The target is a GP-PDE domain-containing protein from Streptomyces.

Target sequence: MPTLVDALAATGESRVMLDLPGAGPRAVRRIVDVIREYGAEERVYYCAGAPAMLAVRAADPAAEIALTWTTLAPPRPALLDAVRPRWLNYRFSLVDRELTARVHREGYLLSAWTPDTRRSMRRLLDMGVDAITTNRIDALCALRKD

Starting binder sequence: MKKYYKPKPYPNKKITDEELKKAIKIKKEFQKQGYRVQLSYDLVKKSVEFVLRFSKDEDGEIVVSKEK

Structure prediction before any mutation:
Amino acid sequence: MPTLVDALAATGESRVMLDLPGAGPRAVRRIVDVIREYGAEERVYYCAGAPAMLAVRAADPAAEIALTWTTLAPPRPALLDAVRPRWLNYRFSLVDRELTARVHREGYLLSAWTPDTRRSMRRLLDMGVDAITTNRIDALCALRKD
Amino acid sequence: MKKYYKPKPYPNKKITDEELKKAIKIKKEFQKQGYRVQLSYDLVKKSVEFVLRFSKDEDGEIVVSKEK
Repeated sequence: MPTLVDALAATGESRVMLDLPGAGPRAVRRIVDVIREYGAEERVYYCAGAPAMLAVRAADPAAEIALTWTTLAPPRPALLDAVRPRWLNYRFSLVDRELTARVHREGYLLSAWTPDTRRSMRRLLDMGVDAITTNRIDALCALRKD
Repeated sequence: MKKYYKPKPYPNKKITDEELKKAIKIKKEFQKQGYRVQLSYDLVKKSVEFVLRFSKDEDGEIVVSKEK
């Protein structure tokens, strides 16, 4: 039962991507307040779908946001203008060279989740993604060797 | 944010063994207590990050989600 504060303490100075599935505006506001009161606003960023990320932006104009996306149709421009994410956080199976190029051309970083095989991780590295979430971090780090 | 993203070169550097061991140890401590945690590698910053999911306990306190 670690509270969010306990978890922030246990992760030291590492960056934390905080997933907010289904969080409504009141929960988001409490979470943003907890992060700020703890003093971790510079190392925590948020990820989830559009409703939660709109709520995060409403609660904190400066928040770093990774907009989670799970469909082939890209986020609409109006949504991107409202959320102002740093990252588009895609299911890895949707990622190809065209998507990566488009995400980068539009000024975003691309995060992919959750490849757990060497082949899928290598594929994503070849496509130029900017971050990879995996259950096999040791395998991912080894792939960056020659 | 209105700037065009420039392609970045992938660095030839790799995370140190110490940084990786430390992150894995912390992840394992969370997992031993039954909590959901993943790791992410940021290829720009060359760092390992934690991925946590929020939840609420039965008293409404903001907690980290359990692995289920």

All structures here are computed models of binder and target together, so every outcome is a prediction rather than a measurement.

Q: What does Y5F + K45N + I62S, which alters two loop positions and strand 3, do to the starting binder?

A: This step is predicted to be deleterious. Binder I62 lies against target L4, R30 and I31 and forms a backbone hydrogen bond with L4. The small, polar serine loses that bond and most of the packing. This probably outweighs binder F5 meeting target R86 and N45 removing a positive charge near target R15, though the mutations are not separated. The starting binder remains the parent, the best design so far, on which each step builds.

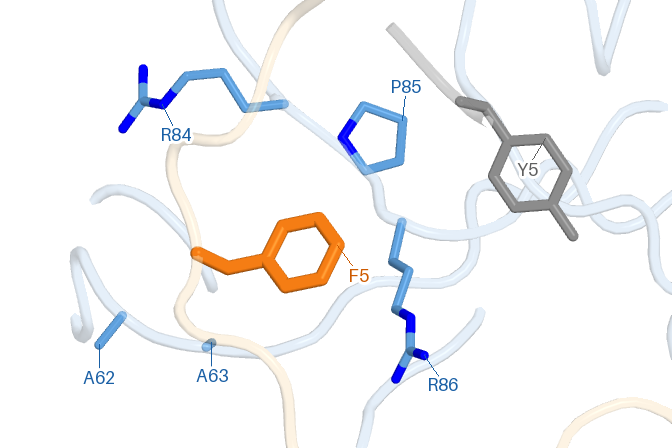
Y5F near target R84, P85 and R86, with the old binder overlaid on the new pose, the old side chain gray, the new one orange and target residues blue. Dashes in these pictures mark polar contacts in a single prediction; the discussion ignores those that don't recur across predictions.

Q: What follows from adding a hydroxyl in strand 2 with F50Y?

A: The mutation is predicted to destabilize the complex. Either ring rests against target T11 and S14, and the backbone bonds to target R15 and M17 persist. The hydroxyl may be costly to shield from water, but the contacts do not explain the result.

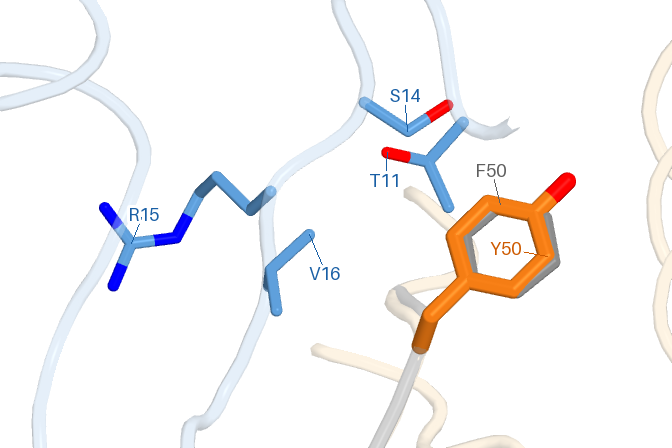
F50Y beside target T11, S14, R15 and V16.

Q: How does the loop mutation N12Y fare?

A: It is predicted to be deleterious. Neither asparagine nor tyrosine makes lasting contact with the target here, so the interface offers no clear cause.

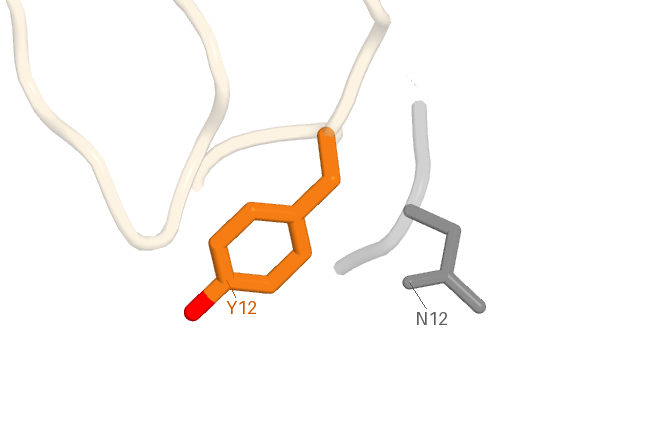
N12Y, with the old binder overlaid on the new pose and no target residue near enough to draw.

Q: What about K3A + V51A + I62M, in a loop, strand 2 and strand 3?

A: Together they are predicted to destabilize the complex. Binder A3 only grazes the target, and A51 still meets target M17. Binder M62 keeps target I31 but loses L4 and R30, along with the backbone bond to L4. Since methionine is also hydrophobic, this suggests that isoleucine's shape matters.

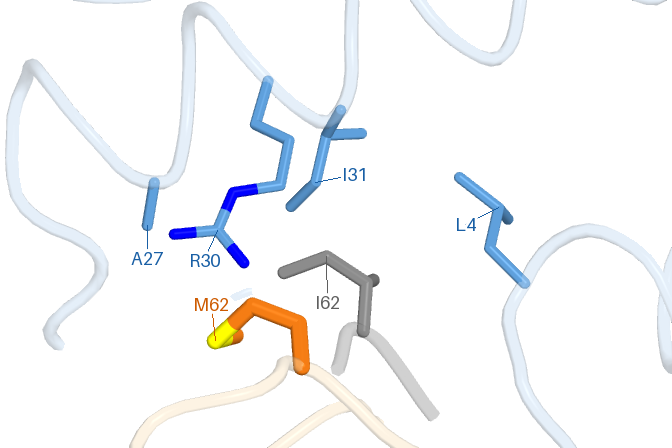
I62M among target L4, A27, R30 and I31.

Q: How does L43N + K56D + V63W, also spread over a loop and strands 2 and 3, compare with the parent?

A: The combination is predicted to be deleterious. Binder N43 keeps the backbone bond to target D130 and gains a hydrogen bond to target R144, but gives up leucine's nonpolar contacts with target L125 and V129. Binder position 56 stays marginal, while W63 adds target M1 to its contacts with P2 and T3. No single mutation can be blamed.

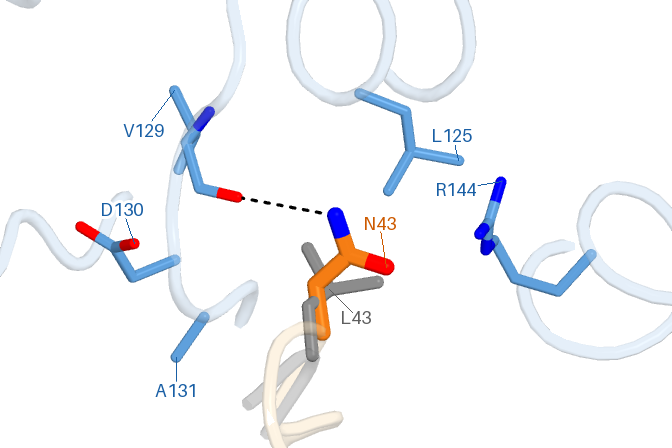
L43N with target L125, V129, D130 and R144.

Q: What happens when Y4F removes a hydroxyl from the binder's first loop?

A: The change is predicted to be neutral, and a tie leaves the parent in place. Tyrosine brushes target G107 and phenylalanine brushes target R105, so neither appears to contribute much.

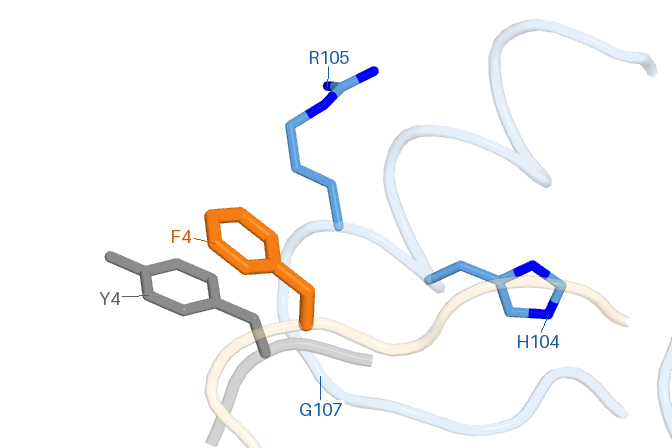
Y4F near target H104, R105 and G107.

Q: What is the effect of Q38V in strand 1?

A: A neutral effect is predicted. Valine loses glutamine's hydrogen bond to target N135, but stays against target T133 and also reaches T134. The added packing may offset the bond, or the bond may be worth little.

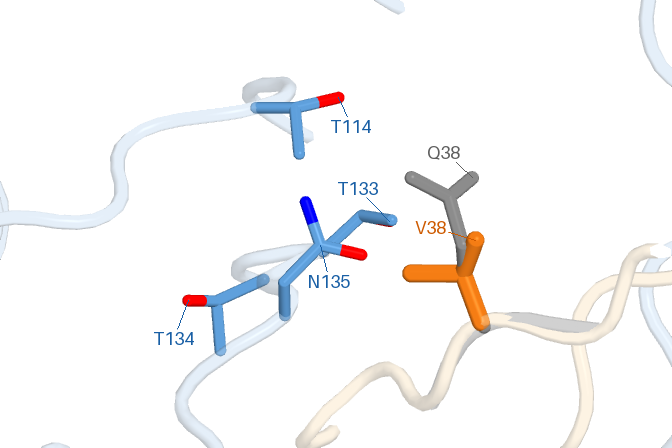
Q38V beside target T133, T134 and N135.

Q: How does the larger loop aromatic of Y10W perform?

A: It is predicted to be neutral. Tryptophan reaches target R15, where tyrosine has no persistent partner. Aromatic rings can pair well with arginine, but this new contact brings no evident benefit.

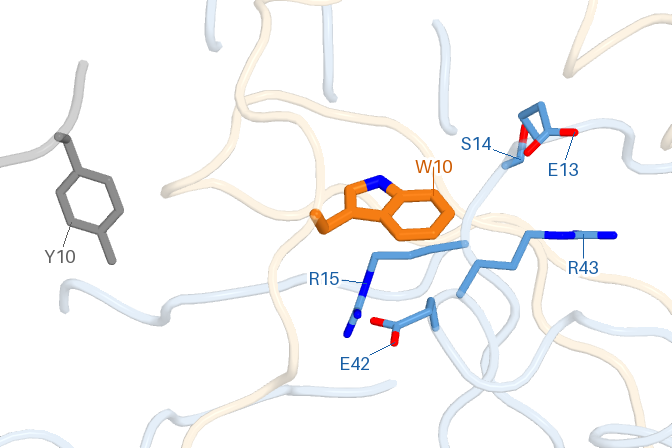
Y10W near target S14, R15 and E42, with the old binder overlaid on the new pose.

Q: What does L39F do in strand 1?

A: It is predicted to destabilize the complex strongly. Like leucine, phenylalanine touches target I137 and bonds through its backbone to target T134. Binder Y41 and V48 now meet target I137 too, but binder S40 loses its hydrogen bond to target T133. The bulkier ring may distort a closely fitted strand, though the contacts only partly explain so large an effect.

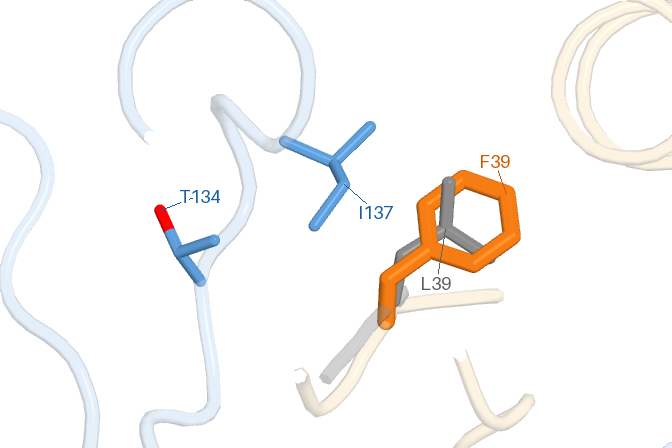
L39F with target T134 and I137.

Q: What comes of Y41H + L43R + L52E, across strand 1, the following loop and strand 2?

A: This step is predicted to be strongly deleterious. Binder H41 lacks tyrosine's hydrogen bond to target R144, and binder R43 brings a like charge close to that same arginine. Binder E52 sets a carboxylate against the nonpolar target V16. All three positions keep their backbone bonds, which points to mismatched side chains without showing which costs most.

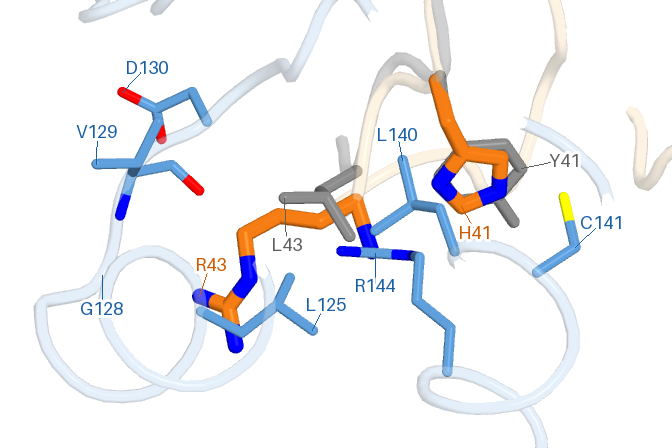
L43R and Y41H among target L125, D130, L140, C141 and R144.

Q: How do the loop mutations K3R + Y5F + K45Y fare together?

A: Their net effect is predicted to be neutral. Binder R3 stays peripheral, F5 settles against target A62, A63, E64 and R86, and binder Y45 meets target R15 and W87. Binder D42 also gains a salt bridge to target R15. Losses may cancel these gains: binder S40 no longer bonds to target T133, and binder L43 leaves target L125 and V129.

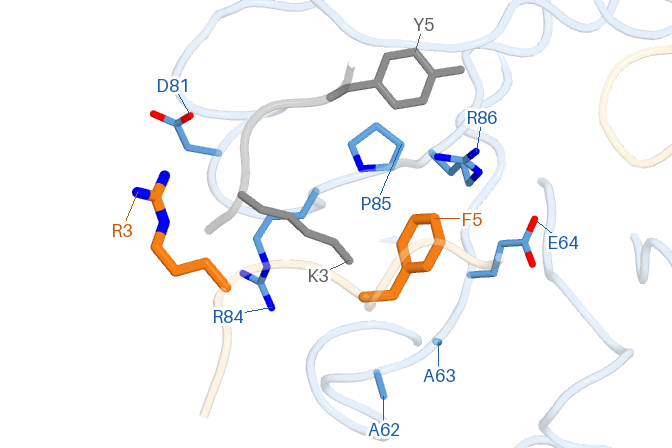
Y5F and K3R near target A62, E64, R84 and R86, with the old binder overlaid on the new pose.

Q: And F30L + S40G + L43Q, in helix 1, strand 1 and the next loop?

A: This set is also predicted to be neutral. Binder L30 keeps target A10 but loses A7, G40 gives up serine's hydrogen bonds to target I132 and T133, and Q43 retains target L125 and D130. New hydrogen bonds from binder Y35 to the target backbone at T3 and A7 may compensate. In this company, at least, position 43 tolerates a polar residue.

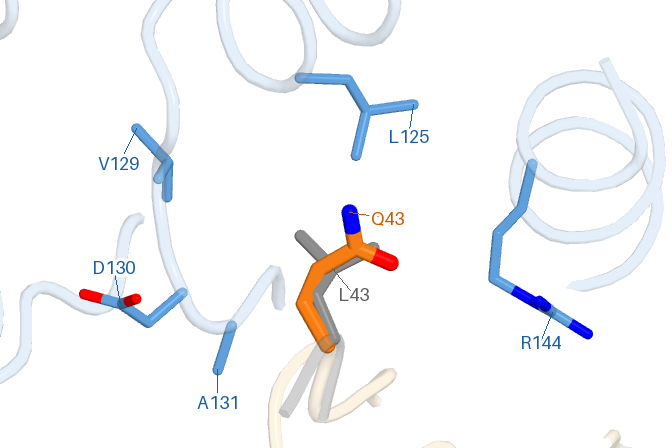
L43Q beside target L125, V129, D130 and R144.

Q: What results from placing a charge in strand 3 with V64R?

A: Arginine is predicted to destabilize the complex. Valine's backbone bond to target P2 disappears, and the new residue finds no stable partner. Binder F54 also loses target L20, A23 and I31, suggesting that the disturbance spreads to strand 2.

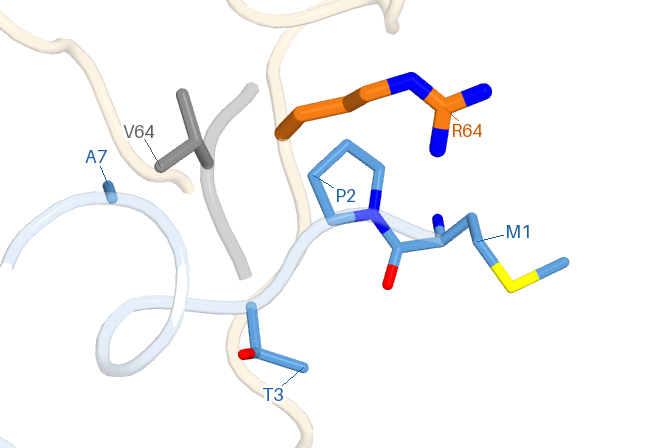
V64R near target M1, P2, T3 and A7.

Q: How does the complex respond to Y41R + E61D + I62V, in strands 1 and 3?

A: The mutations are predicted to destabilize it severely. Binder R41 keeps the backbone bond to target I132 but loses tyrosine's packing and hydrogen bond with target R144, plausibly through charge repulsion. Binder D61 loses only a faint contact, whereas V62 loses the backbone bond to target L4 and merely skims L4 and I31. Positions 41 and 62 could both contribute.

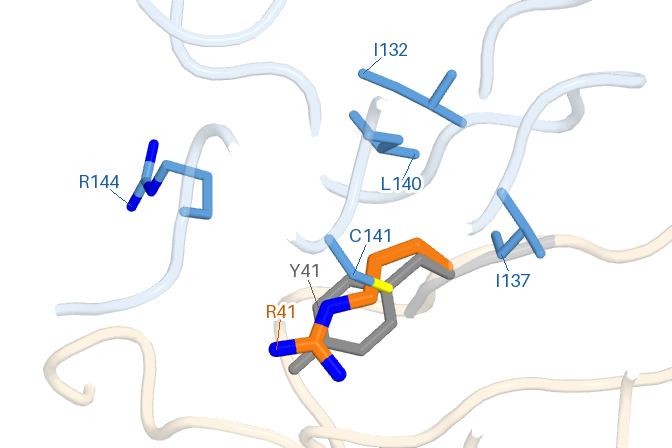
Y41R among target I132, L140, C141 and R144.

Q: What does replacing a strand 2 ring through F54L do?

A: It is predicted to be beneficial, and this design becomes the parent. Phenylalanine spans target L20, P21, A23, A27 and I31. Leucine keeps target L20, I31 and the backbone bond to D19, and trades the others for L4 and L18. Its branched side chain seems to fit this aliphatic cluster better than a flat ring does.

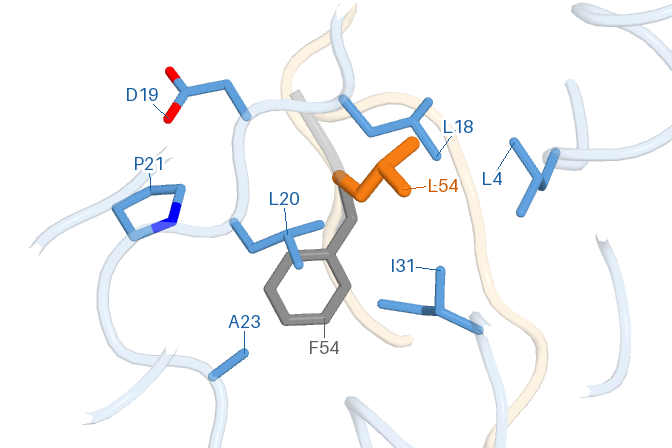
F54L among target L4, L18, L20 and I31.

Q: On this parent, how does Q38W in strand 1 fare?

A: Tryptophan is predicted to be neutral and is not kept. Like glutamine, it lies against target T133 and hydrogen-bonds to target N135. Together with Q38V, this suggests a position tolerant of very different sizes.

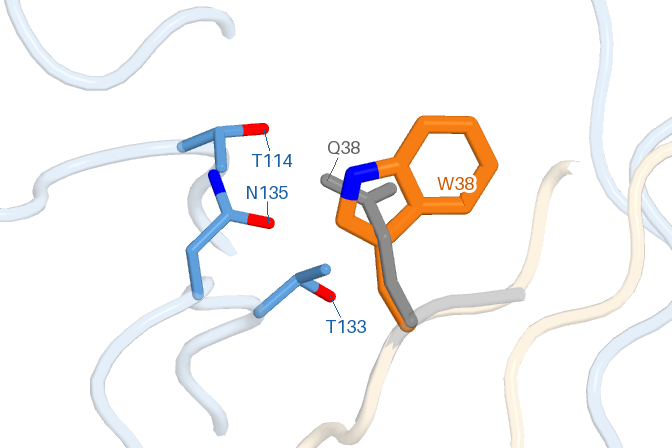
Q38W beside target T114, T133 and N135.

Q: What about K3Y + V51M + V63T, in the first loop and strands 2 and 3?

A: A deleterious effect is predicted. Binder Y3 has no lasting target contact, M51 adds target D19 while keeping M17, and T63 meets target M1, P2 and T3 just as the parent's valine does. These contacts leave the decline unexplained.

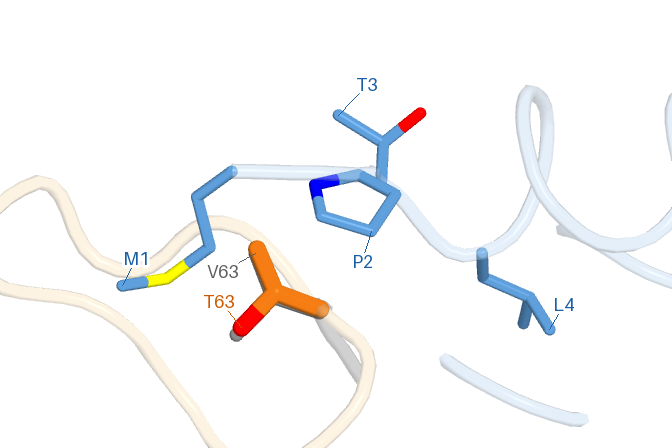
V63T alongside target M1, P2, T3 and L4.

Q: What follows from K3N + I24W + Y35Q, in helix 1 and the loops on either side?

A: The step is predicted to destabilize the complex. Binder N3 only brushes the target, W24 brings a much larger group against target I137, and Q35 keeps target P2 but loses M1. As with L39F, extra bulk near target I137 may fit poorly, although nothing isolates it here.

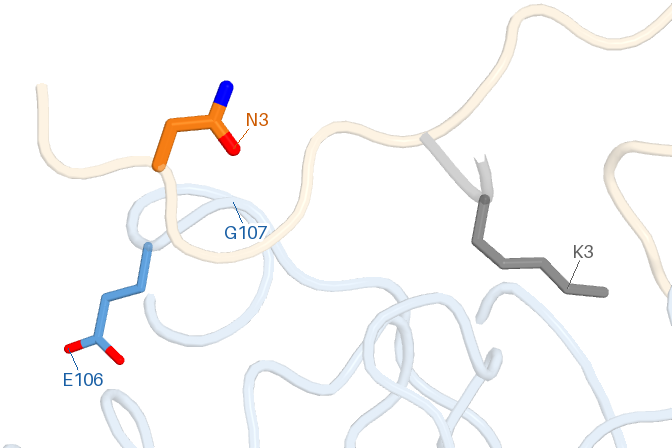
K3N near target E106 and G107, with the old binder overlaid on the new pose.

Q: How does N12Y + D42N + L52F, in a loop and strands 1 and 2, compare with the parent?

A: It is predicted to stabilize the complex, and all three mutations are kept. Binder Y12 still has no lasting partner, and N42 loosens the contact with target W87. Binder F52 retains target V16 and the backbone bonds to M17 and D19, while exchanging L18 for A7 and T11 on a target helix. That packing is a plausible source of the gain, especially as N12Y alone is predicted to be deleterious on the earlier parent, but L52F is never tested alone.

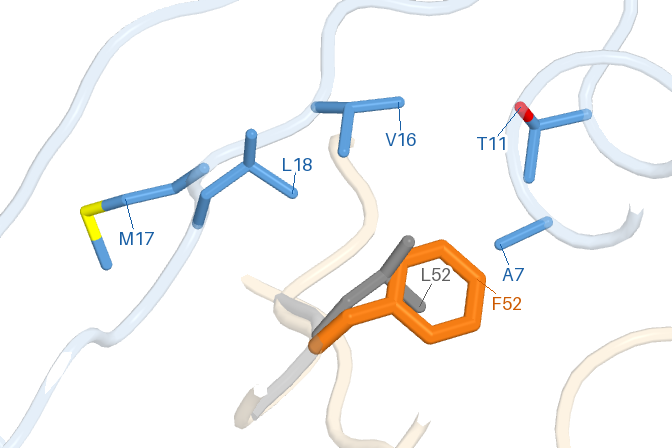
L52F among target A7, T11, V16, M17 and L18.

The best design overall carries N12Y + D42N + L52F + F54L: MKKYYKPKPYPYKKITDEELKKAIKIKKEFQKQGYRVQLSYNLVKKSVEFVFRLSKDEDGEIVVSKEK

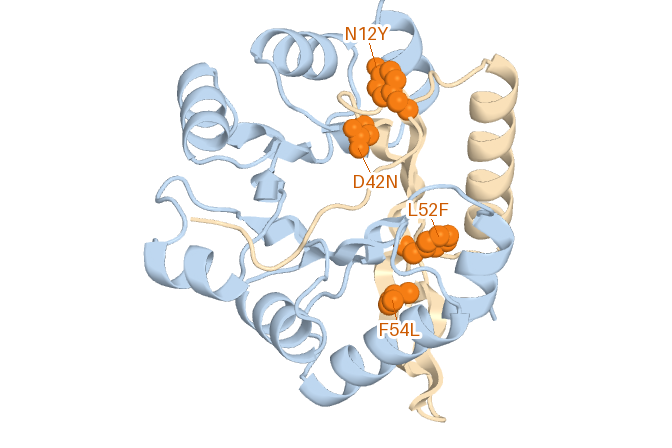
The whole final complex, with the target pale blue, the binder pale orange and the side chains that differ from the start as orange spheres.

The predictions favor a binder that pairs its backbone with the target's along three stretches. Binder positions 39, 41 and 43 bond to target T134, I132 and D130; positions 50, 52 and 54 bond to target R15, M17 and D19; and positions 62 and 64 bond to target L4 and P2.

On that frame, they favor hydrophobic side chains of particular shapes: leucine at binder position 54 for the cluster around target L4, L18 and I31, isoleucine at 62, valine at 64, leucine at 39, and phenylalanine at 50 and probably 52. Tyrosine at 41 appears to suit target R144, offering both packing and a hydrogen bond. Binder E49 and R53 form salt bridges with target R15 and D19, though no step tests their worth. Binder positions 4, 10 and 38 tolerate the substitutions tried.

The predictions disfavor phenylalanine at binder position 39, tyrosine at 50 and arginine at 64. Less certainly, because the mutations come in groups, they argue against positive charge beside target R144, a carboxylate against target V16, and replacing binder I62. Overall, they favor a close fit that preserves the backbone pairing over simply adding contacts.